# An antibody Fv against a bacterial WYL domain-containing protein

The target, a bacterial WYL domain-containing protein: MQQTDIDKLLRTAIRECRLVAFMLDQRPRRGEPHDYGLIDGEARLFFYQTGGASSSGRPLGWRWAVLSRVSDLHLLSEHFAGTRPAPSGRHVKWDTLLATVSPRDTNMEHTDEA

The starting Fv, its heavy and light chains each numbered sequentially: VH: EVQLQQSGTVLARPGASVKMSCEASGYTFTNYSMHWVKQRPGQGLEWIGAISLSDGKASYIQKFKGKAKLTAVTSTTSVYMELSSLTNEDSAVYYCTLQNGDTAVNYWGQGTLVTVSA VL: EIVLTQSPVTLSVTPGDSVSLSCRASRDILGFLHWFQQTSHESPRLLIKYAFTLESGIPSRFSGSGSGTDFTLSINSVETEDFGMYFCQQDLEGVYTFGGGTKLEIK

A model of the two together, with the target as the first chain:
């Protein structure tokens, strides 16, 4: 899977609030892609992991993925509700923010406005 | 320590319905889901569906939509599965199994035997 | 729905033999594949999660490998308590599925 394919999949997943699964550091991850962009010329994804493996054995929670270390990215059919209260990616200072989850009517929209 | 206790053996006639229970104890996590698995005698395991213990939302594999109904009681740690329009094909052991929201299913009940006969 | 095909259906061995059991998925499930053991008259027991991670309390003679669509459970030097059924299960998304099982029996 090429980086341009990863870019297209992440933009689609974020726009549609769909879960993704991928390999990161040889471990399967499943989660909510929230913010995708560049920091110091490096493409990164800020996502909320909802399943899969981690080095800590407790995979639930906010995680960073450096996209050069991501492979086998899958766009899943499941959806998530949208933004989460905190910590969201809103505290991150991106050099370029390429995609970010938009608030939904029934979810956490007010926490993002603070 | 998590323990799952299932209700006792059921003998039923074709066309009837049965409702079985699974009661969890010894857990404090908020992101559990309860899964249900069918096993016919001498056969493999079939996943039926799951219900979230936090919001009561259920999901089912297509084969069991309309056959199985999962409910949870928020004031207790009990989950129920109702099987409707019973046939001989529904004769099986039914397991409940608990998933901590970020790992594989890893706590299993003892099973409930359902026997459907004319 | 993702179909898991296990092979062989039955494997007859003598204690001390080393064996490998196969699970093949109908589509790429990454490493979202788990292995369960079921001995007679008992509920299934989780052996391996996420293709290769051994569950706490499981003997080290059990190991898992594979990713994508092809997965293997290996038992190095089978012991008498290992005879029974082995199932793979996937939880990539939505609905989960089990393989049909492999029976490990004494020759």
């Amino acid at each position: 899977m090429q980086q341009t394919d990863i870019d297209k999949l992440l933009r689609t997943a974020i726009r549609e609030c769909r879960l993704v699964a991928f390999m990161l550091d040889q471990r399967p991850r499943r989660g909510e892609p929230h913010d995708y962009g560049l920091i110091d010329g490096e493409a990164r994804l800020f996502f909320y992991q909802t399943g899969g493996a981690s080095s800590s054995g407790r995979p639930l929670g906010w995680r960073w993925a450096v996209l050069s270390r991501v492979s086998d990215l899958h766009l899943l059919s499941e959806h998530f509700a949208g933004t989460r209260p905190a910590p969201s990616g809103r505290h991150v200072k991106w050099d370029t923010l390429l995609a970010t989850v938009s608030p939904r009517d029934t979810n956490m929209e007010h926490t993002d406005e603070a | 320590e998590v323990q799952l206790q299932q209700s006792g053996t059921v003998l039923a006639r074709p066309g009837a319905s049965v409702k079985m229970s699974c009661e969890a104890s010894g857990y404090t996590f908020t992101n559990y889901s309860m899964h249900w698995v069918k096993q016919r005698p001498g056969q493999g395991l079939e996943w039926i569906g799951a219900i979230s213990l936090s919001d009561g939302k259920a999901s089912y594999i297509q084969k069991f939509k309309g056959k199985a109904k999962l409910t949870a009681v928020t004031s207790t740690t009990s989950v129920y599965m109702e099987l409707s329009s019973l046939t001989n094909e529904d004769s099986a052991v039914y397991y409940c199994t608990l998933q901590n929201g970020d790992t594989a299913v890893n706590y299993w009940g003892q099973g409930t035997l359902v026997t459907v006969s004319a | 729905e993702i179909v898991l095909t296990q092979s062989p259906v039955t494997l007859s061995v003598t204690p001390g033999d080393s064996v490998s059991l196969s699970c093949r998925a109908s589509r790429d499930i990454l490493g979202f594949l788990h292995w369960f053991q079921q001995t007679s008259h008992e509920s299934p027991r989780l052996l391996i999660k996420y293709a290769f991670t051994l569950e706490s309390g499981i003997p080290s003679r059990f190991s898992g490998s594979g990713s994508g669509t092809d997965f293997t459970l290996s038992i190095n030097s089978v012991e008498t308590e290992d005879f029974g059924m082995y199932f793979c299960q996937q939880d990539l998304e939505g609905v989960y599925t089990f393989g049909g099982g492999t029976k490990l029996e004494i020759k």

The structures and binding effects described here may be plausible, but all are computed predictions, not measurements.

## Light CDR-L3

Does a light E93M variant retain, exceed or fall short of the binding of our first reference, the starting design? It is predicted to fall far short. Light E93, in CDR-L3, rests against target L76 and hydrogen-bonds to both the backbone and side chain of S77, despite the nearby negative charge of target E78. Methionine cannot make comparable bonds, which may be why no reliable pose emerges.

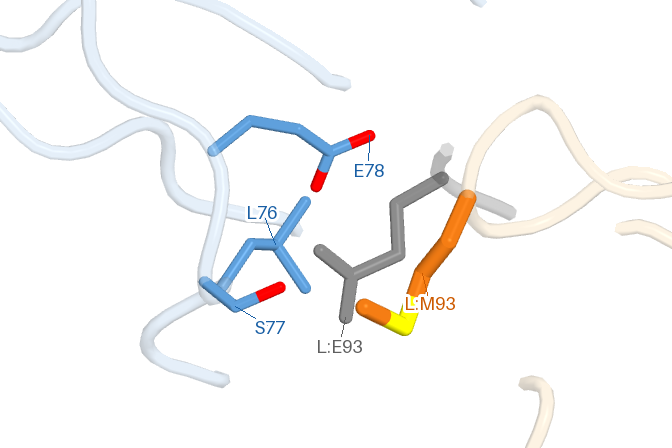
Light E93M beside target L76, S77 and E78, with the old side chain gray, the new one orange and target residues blue. These views use one predicted model apiece and draw its polar contacts as dashes; some don't hold up in repeat predictions, and the text doesn't count them.

If the reference acquires light E93N instead, which way does binding move? Sharply downward, most likely. Asparagine can form hydrogen bonds, but it is shorter and uncharged, and again the complex cannot be placed with confidence. Polarity alone seems insufficient beside target S77.

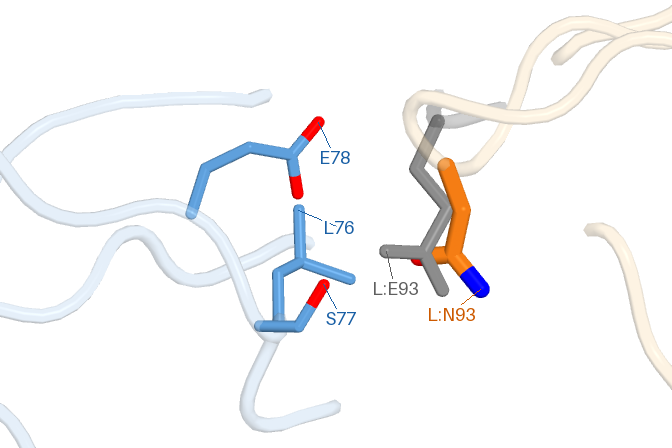
Light E93N with target L76, S77 and E78.

How does light L92I compare with the reference? It probably matches it. This CDR-L3 residue hydrogen-bonds to target R30 through its backbone, and isoleucine keeps that bond, as we might expect when only the side chain's branching changes. The reference stays.

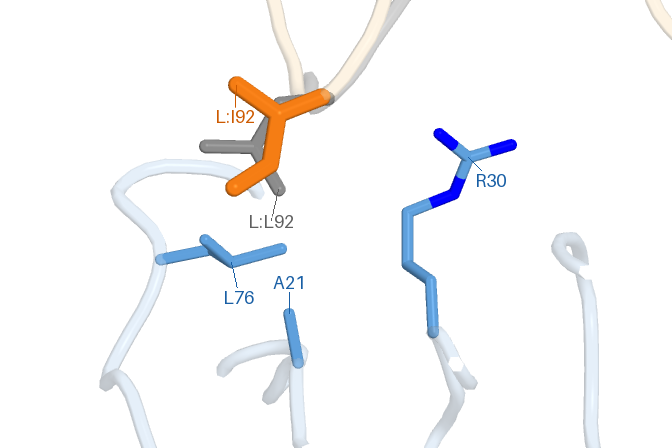
Light L92I with target A21, R30 and L76.

## The light-chain loops across the target's strands

What does light L30E+Y50F do to recognition of the target? Predicted recognition suffers badly, and no dependable pose remains. Light L30, in CDR-L1, lies against target A21, F22, D72 and H74, so glutamate would bring a charge to a partly nonpolar patch beside an acid. Light Y50, in CDR-L2, covers target P28, G52 and A53 and bonds to the G52 backbone; phenylalanine lacks its hydroxyl. Either mutation could be responsible.

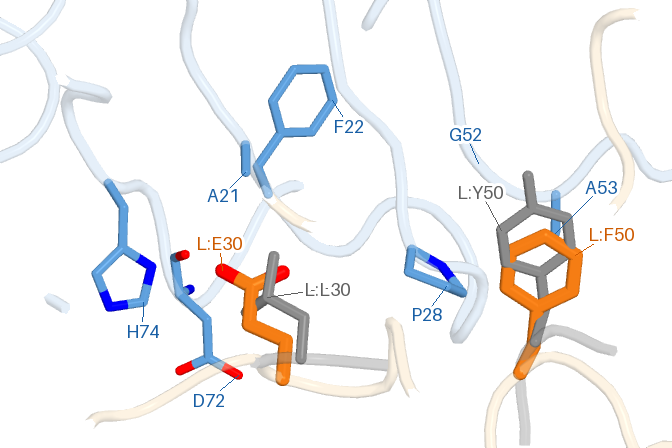
Light L30E+Y50F with target A21, F22, P28, G52, A53, D72 and H74.

Would light L30F+E93K hold, raise or lower the reference's binding? The prediction is a steep drop, with no trustworthy pose. Phenylalanine may crowd the patch that light L30 fits, while lysine gives up the carboxylate that bonds to target S77. A positive charge near target E78 sounds attractive, but it does not rescue this pair.

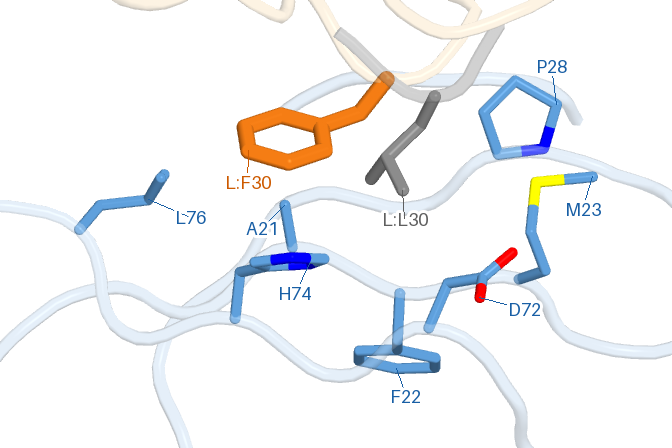
Light L30F with target A21, F22, M23, P28, D72, H74 and L76.

Suppose the reference gains light G94S: where does binding go? Upward, most likely. The CDR-L3 glycine reaches target E78 only through a backbone hydrogen bond. Serine keeps that bond and adds another from its side chain, a small hydroxyl being a natural partner for a carboxylate. That plausibly explains the gain, and this variant becomes the reference.

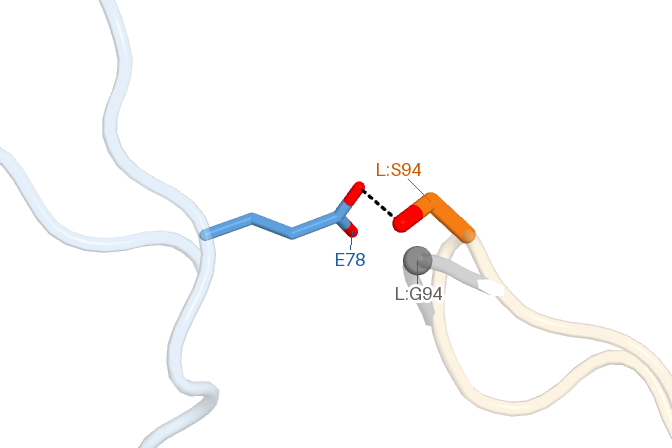
Light G94S with target E78.

## Heavy CDR-H3 and the neighbouring loops

How does heavy D102Y+light E93Y fare against the new reference? It probably underperforms by a wide margin. Heavy D102, in CDR-H3, leans on target L60, while light E93 holds the L76–E78 stretch. With two bulky rings in place of these acids, no convincing pose is found. Earlier trials make the loss of light E93 the natural suspect, though this one cannot separate the two.

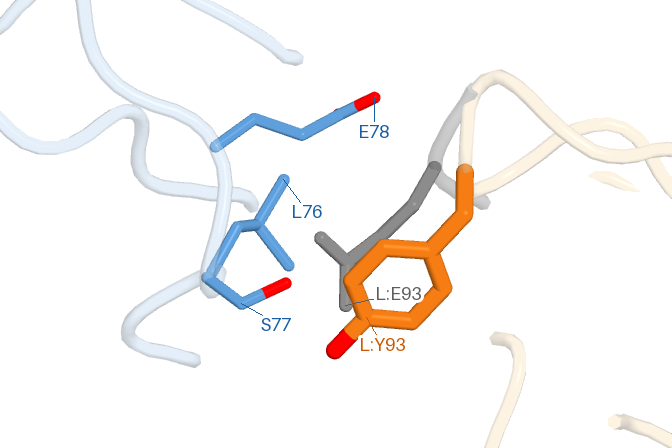
Light E93Y with target L76, S77 and E78.

Does heavy D102S+light G31I change how well the target is recognised? Modelled recognition looks essentially the same. The serine trades contact with target L60 for G57 and P59, bonding to the G57 backbone. In CDR-L1, isoleucine settles against target M23 and P28, which glycine only grazed. Meanwhile light Y50 loses its bond to target G52, and light D28 no longer sits close to the like-charged target D72. Gains and losses may cancel, and neither mutation is kept.

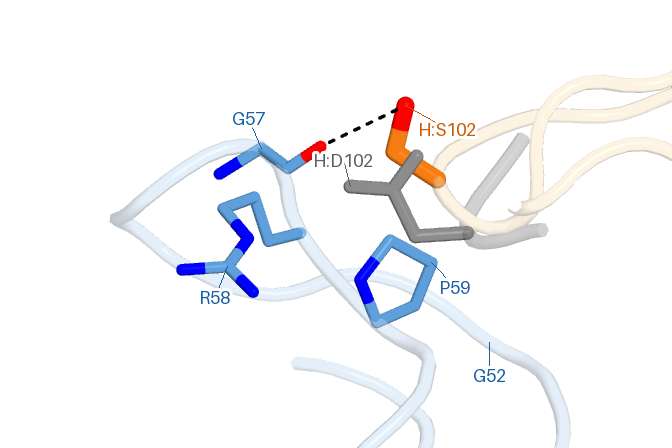
Heavy D102S with target G52, G57, R58 and P59, the old binder laid onto the new pose.

Does light F32I keep, surpass or fall below the reference's binding? It is expected to fall far below, and it yields no secure pose. The ring of light F32, in CDR-L1, spans target P28, R29, R30 and G52. Isoleucine is hydrophobic too, so the likely missing ingredient is a broad, flat face to lay across this strand.

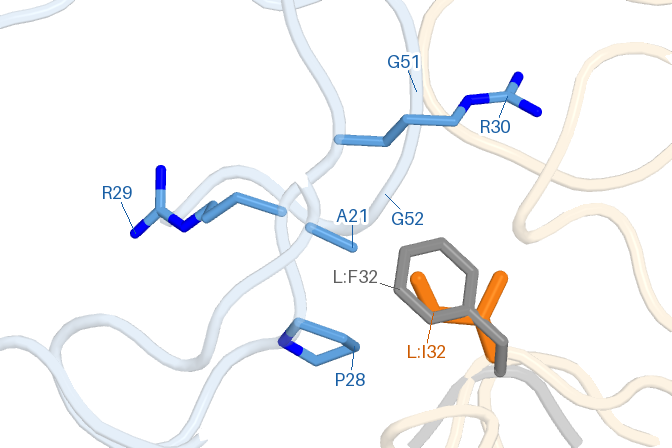
Light F32I with target A21, P28, R29, R30, G51 and G52.

With heavy D102E+N106A added, which direction does binding take? Most likely up. Both positions belong to CDR-H3. The longer glutamate leaves target L60 and only brushes G57 and R58, while heavy 106 has no lasting target contact before or after. Attraction to R58 or a change in loop shape is conceivable, but the contacts do not explain the gain. The pair is carried forward together as the reference.

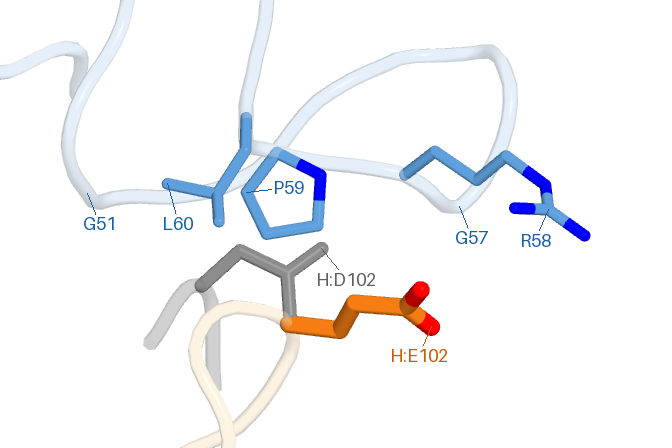
Heavy D102E with target G51, G57, R58, P59 and L60.

## Around the heavy-chain loops

How should we rate heavy K57R against this reference? Probably as its equal. The mutation keeps a positive charge in CDR-H2, and neither side chain holds a steady contact with the target, so there is little to gain or lose. It is not adopted.

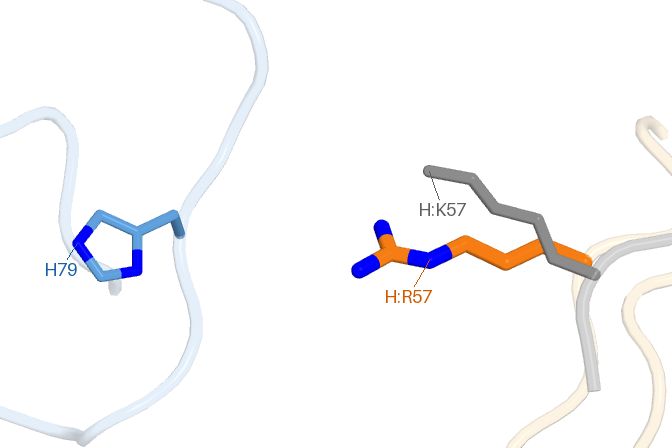
Heavy K57R with target H79.

What happens to recognition with heavy S33I+light V95P? It is predicted to suffer. Neither position, in CDR-H1 and CDR-L3 respectively, engages the target consistently in either form. Yet the pose shifts, and light E93 loses a hydrogen bond it now makes to the backbone of target E78, along with its closeness to that residue's charge. The effect seems indirect: proline could constrain CDR-L3, or the bulkier isoleucine could disturb neighbouring loops.

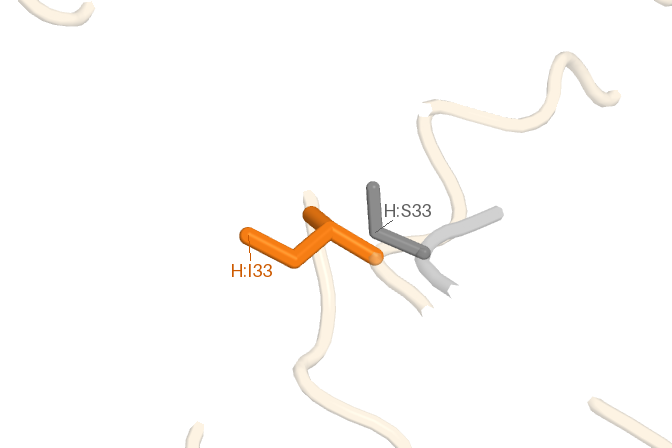
Heavy S33I, with no target residue close enough to be drawn.

Will heavy G101V match, beat or trail the reference in binding? It is predicted to match it. Valine fills out this CDR-H3 position and nestles against target P59 and L60, which glycine scarcely reached. Those nonpolar partners suit it, but the added contact brings no clear benefit, so the glycine stays.

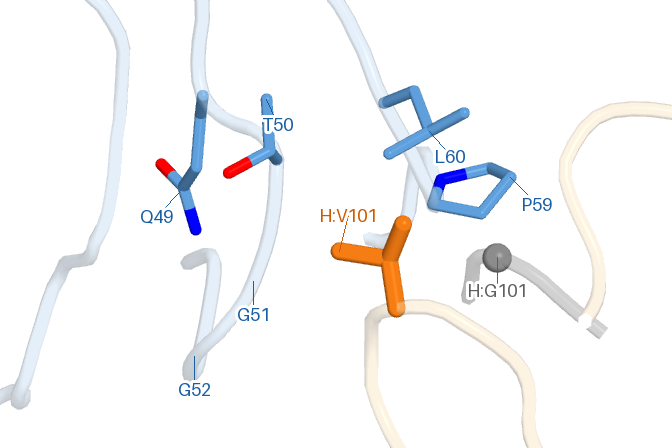
Heavy G101V with target Q49, T50, G51, G52, P59 and L60.

## The light-chain contact surface

If the reference takes on light E93D+V95P, which way does binding shift? Downward, most likely. Aspartate preserves the glutamate's contacts with target L76, S77 and E78, and proline, like valine, makes no steady ones. The pose moves, however: light Y96 gains a hydrogen bond to target R30, and light L30 loses touch with F22. Both trials containing V95P shift the pose and do worse, which casts suspicion on proline without isolating it.

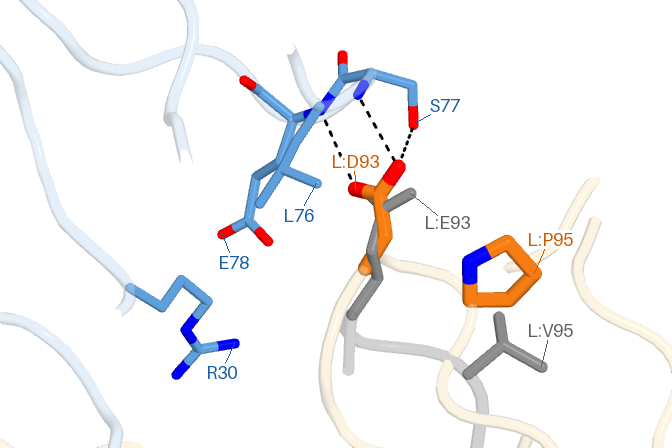
Light E93D+V95P with target R30, L76, S77 and E78.

How does light F32I+Y50K measure up to the reference? It probably does far worse, with no credible pose. Both aromatic rings that lie over target P28 and G52 are gone. F32I was already very damaging alone in an earlier reference, so we learn little about the lysine except that it does not compensate.

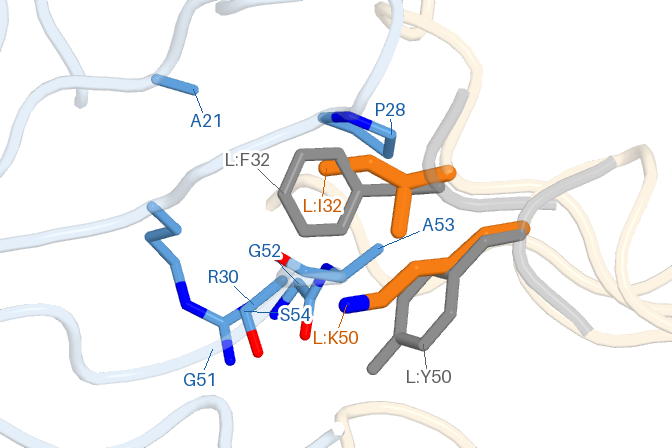
Light F32I+Y50K with target A21, P28, R30, G51, G52, A53 and S54, the variant laid onto the earlier design's pose.

What is the effect of light L92F on recognition? Computed recognition suffers. Leucine by now touches target L76 as well as bonding to R30 through its backbone. Phenylalanine keeps both and reaches A21 and H74 too, but its neighbour, light E93, loses its packing against target S77 and its backbone bond and proximity to E78. Since isoleucine was tolerated here, the larger ring probably pushes that neighbour out of place.

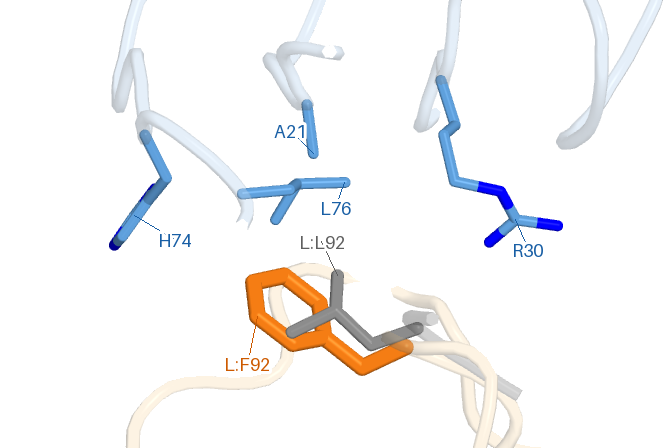
Light L92F with target A21, R30, H74 and L76.

Does light E93I retain, exceed or fall short of the reference's binding? It is predicted to fall far short. Glutamate lies along target L76 and S77, bonding to the S77 side chain and to the S77 and E78 backbones. Isoleucine merely rests against E78. The charge repulsion is gone, but so are the hydrogen bonds, which apparently matter much more.

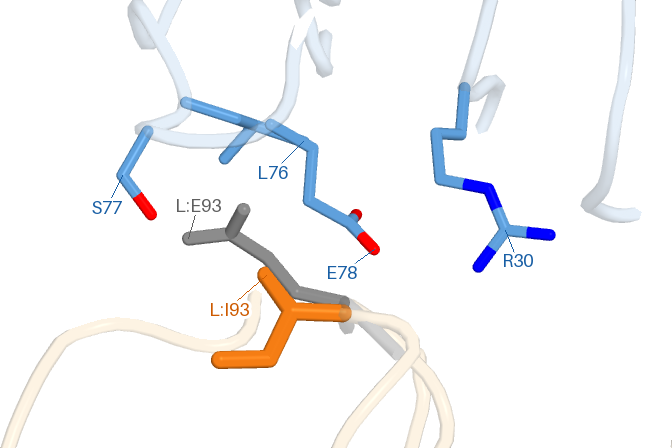
Light E93I with target R30, L76, S77 and E78.

## What this target asks of a binder

The best design carries light G94S and heavy D102E+N106A. It is predicted to bind far better than the start, with a moderately confident interface.

Its sequence: VH: EVQLQQSGTVLARPGASVKMSCEASGYTFTNYSMHWVKQRPGQGLEWIGAISLSDGKASYIQKFKGKAKLTAVTSTTSVYMELSSLTNEDSAVYYCTLQNGETAVAYWGQGTLVTVSA VL: EIVLTQSPVTLSVTPGDSVSLSCRASRDILGFLHWFQQTSHESPRLLIKYAFTLESGIPSRFSGSGSGTDFTLSINSVETEDFGMYFCQQDLESVYTFGGGTKLEIK

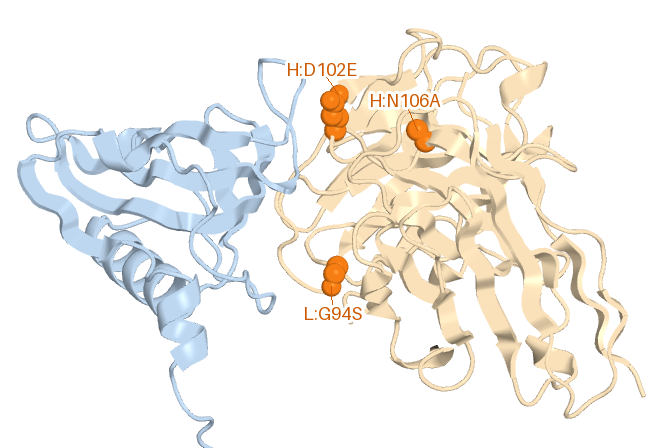
The whole final complex, target pale blue and binder pale orange, with side chains that differ from the start as orange spheres.

The predictions favor an interface carried by the light chain. They most clearly want glutamate at light 93, bonding to target S77 and the E78 backbone, and an aromatic ring at light 32, across target P28–R30 and G52. Light 92 suits an aliphatic residue of leucine's size, with its backbone and that of light D91 bonded to target R30. Light L30 on the A21–F22 patch and light Y50 over P28, G52 and A53 are worth keeping, though each was changed only in pairs. Light D28 adds a hydrogen bond to target H74.

The predictions also favor serine at light 94, although its bonds to target E78 are not among the final model's steady contacts, and heavy E102 with A106 as a pair. They argue against giving up the carboxylate at light 93, replacing the ring at light 32 with isoleucine, enlarging light 92 to phenylalanine and, less certainly, placing proline at light 95. Extra contact is no benefit in itself when it unsettles the hydrogen bonds already there.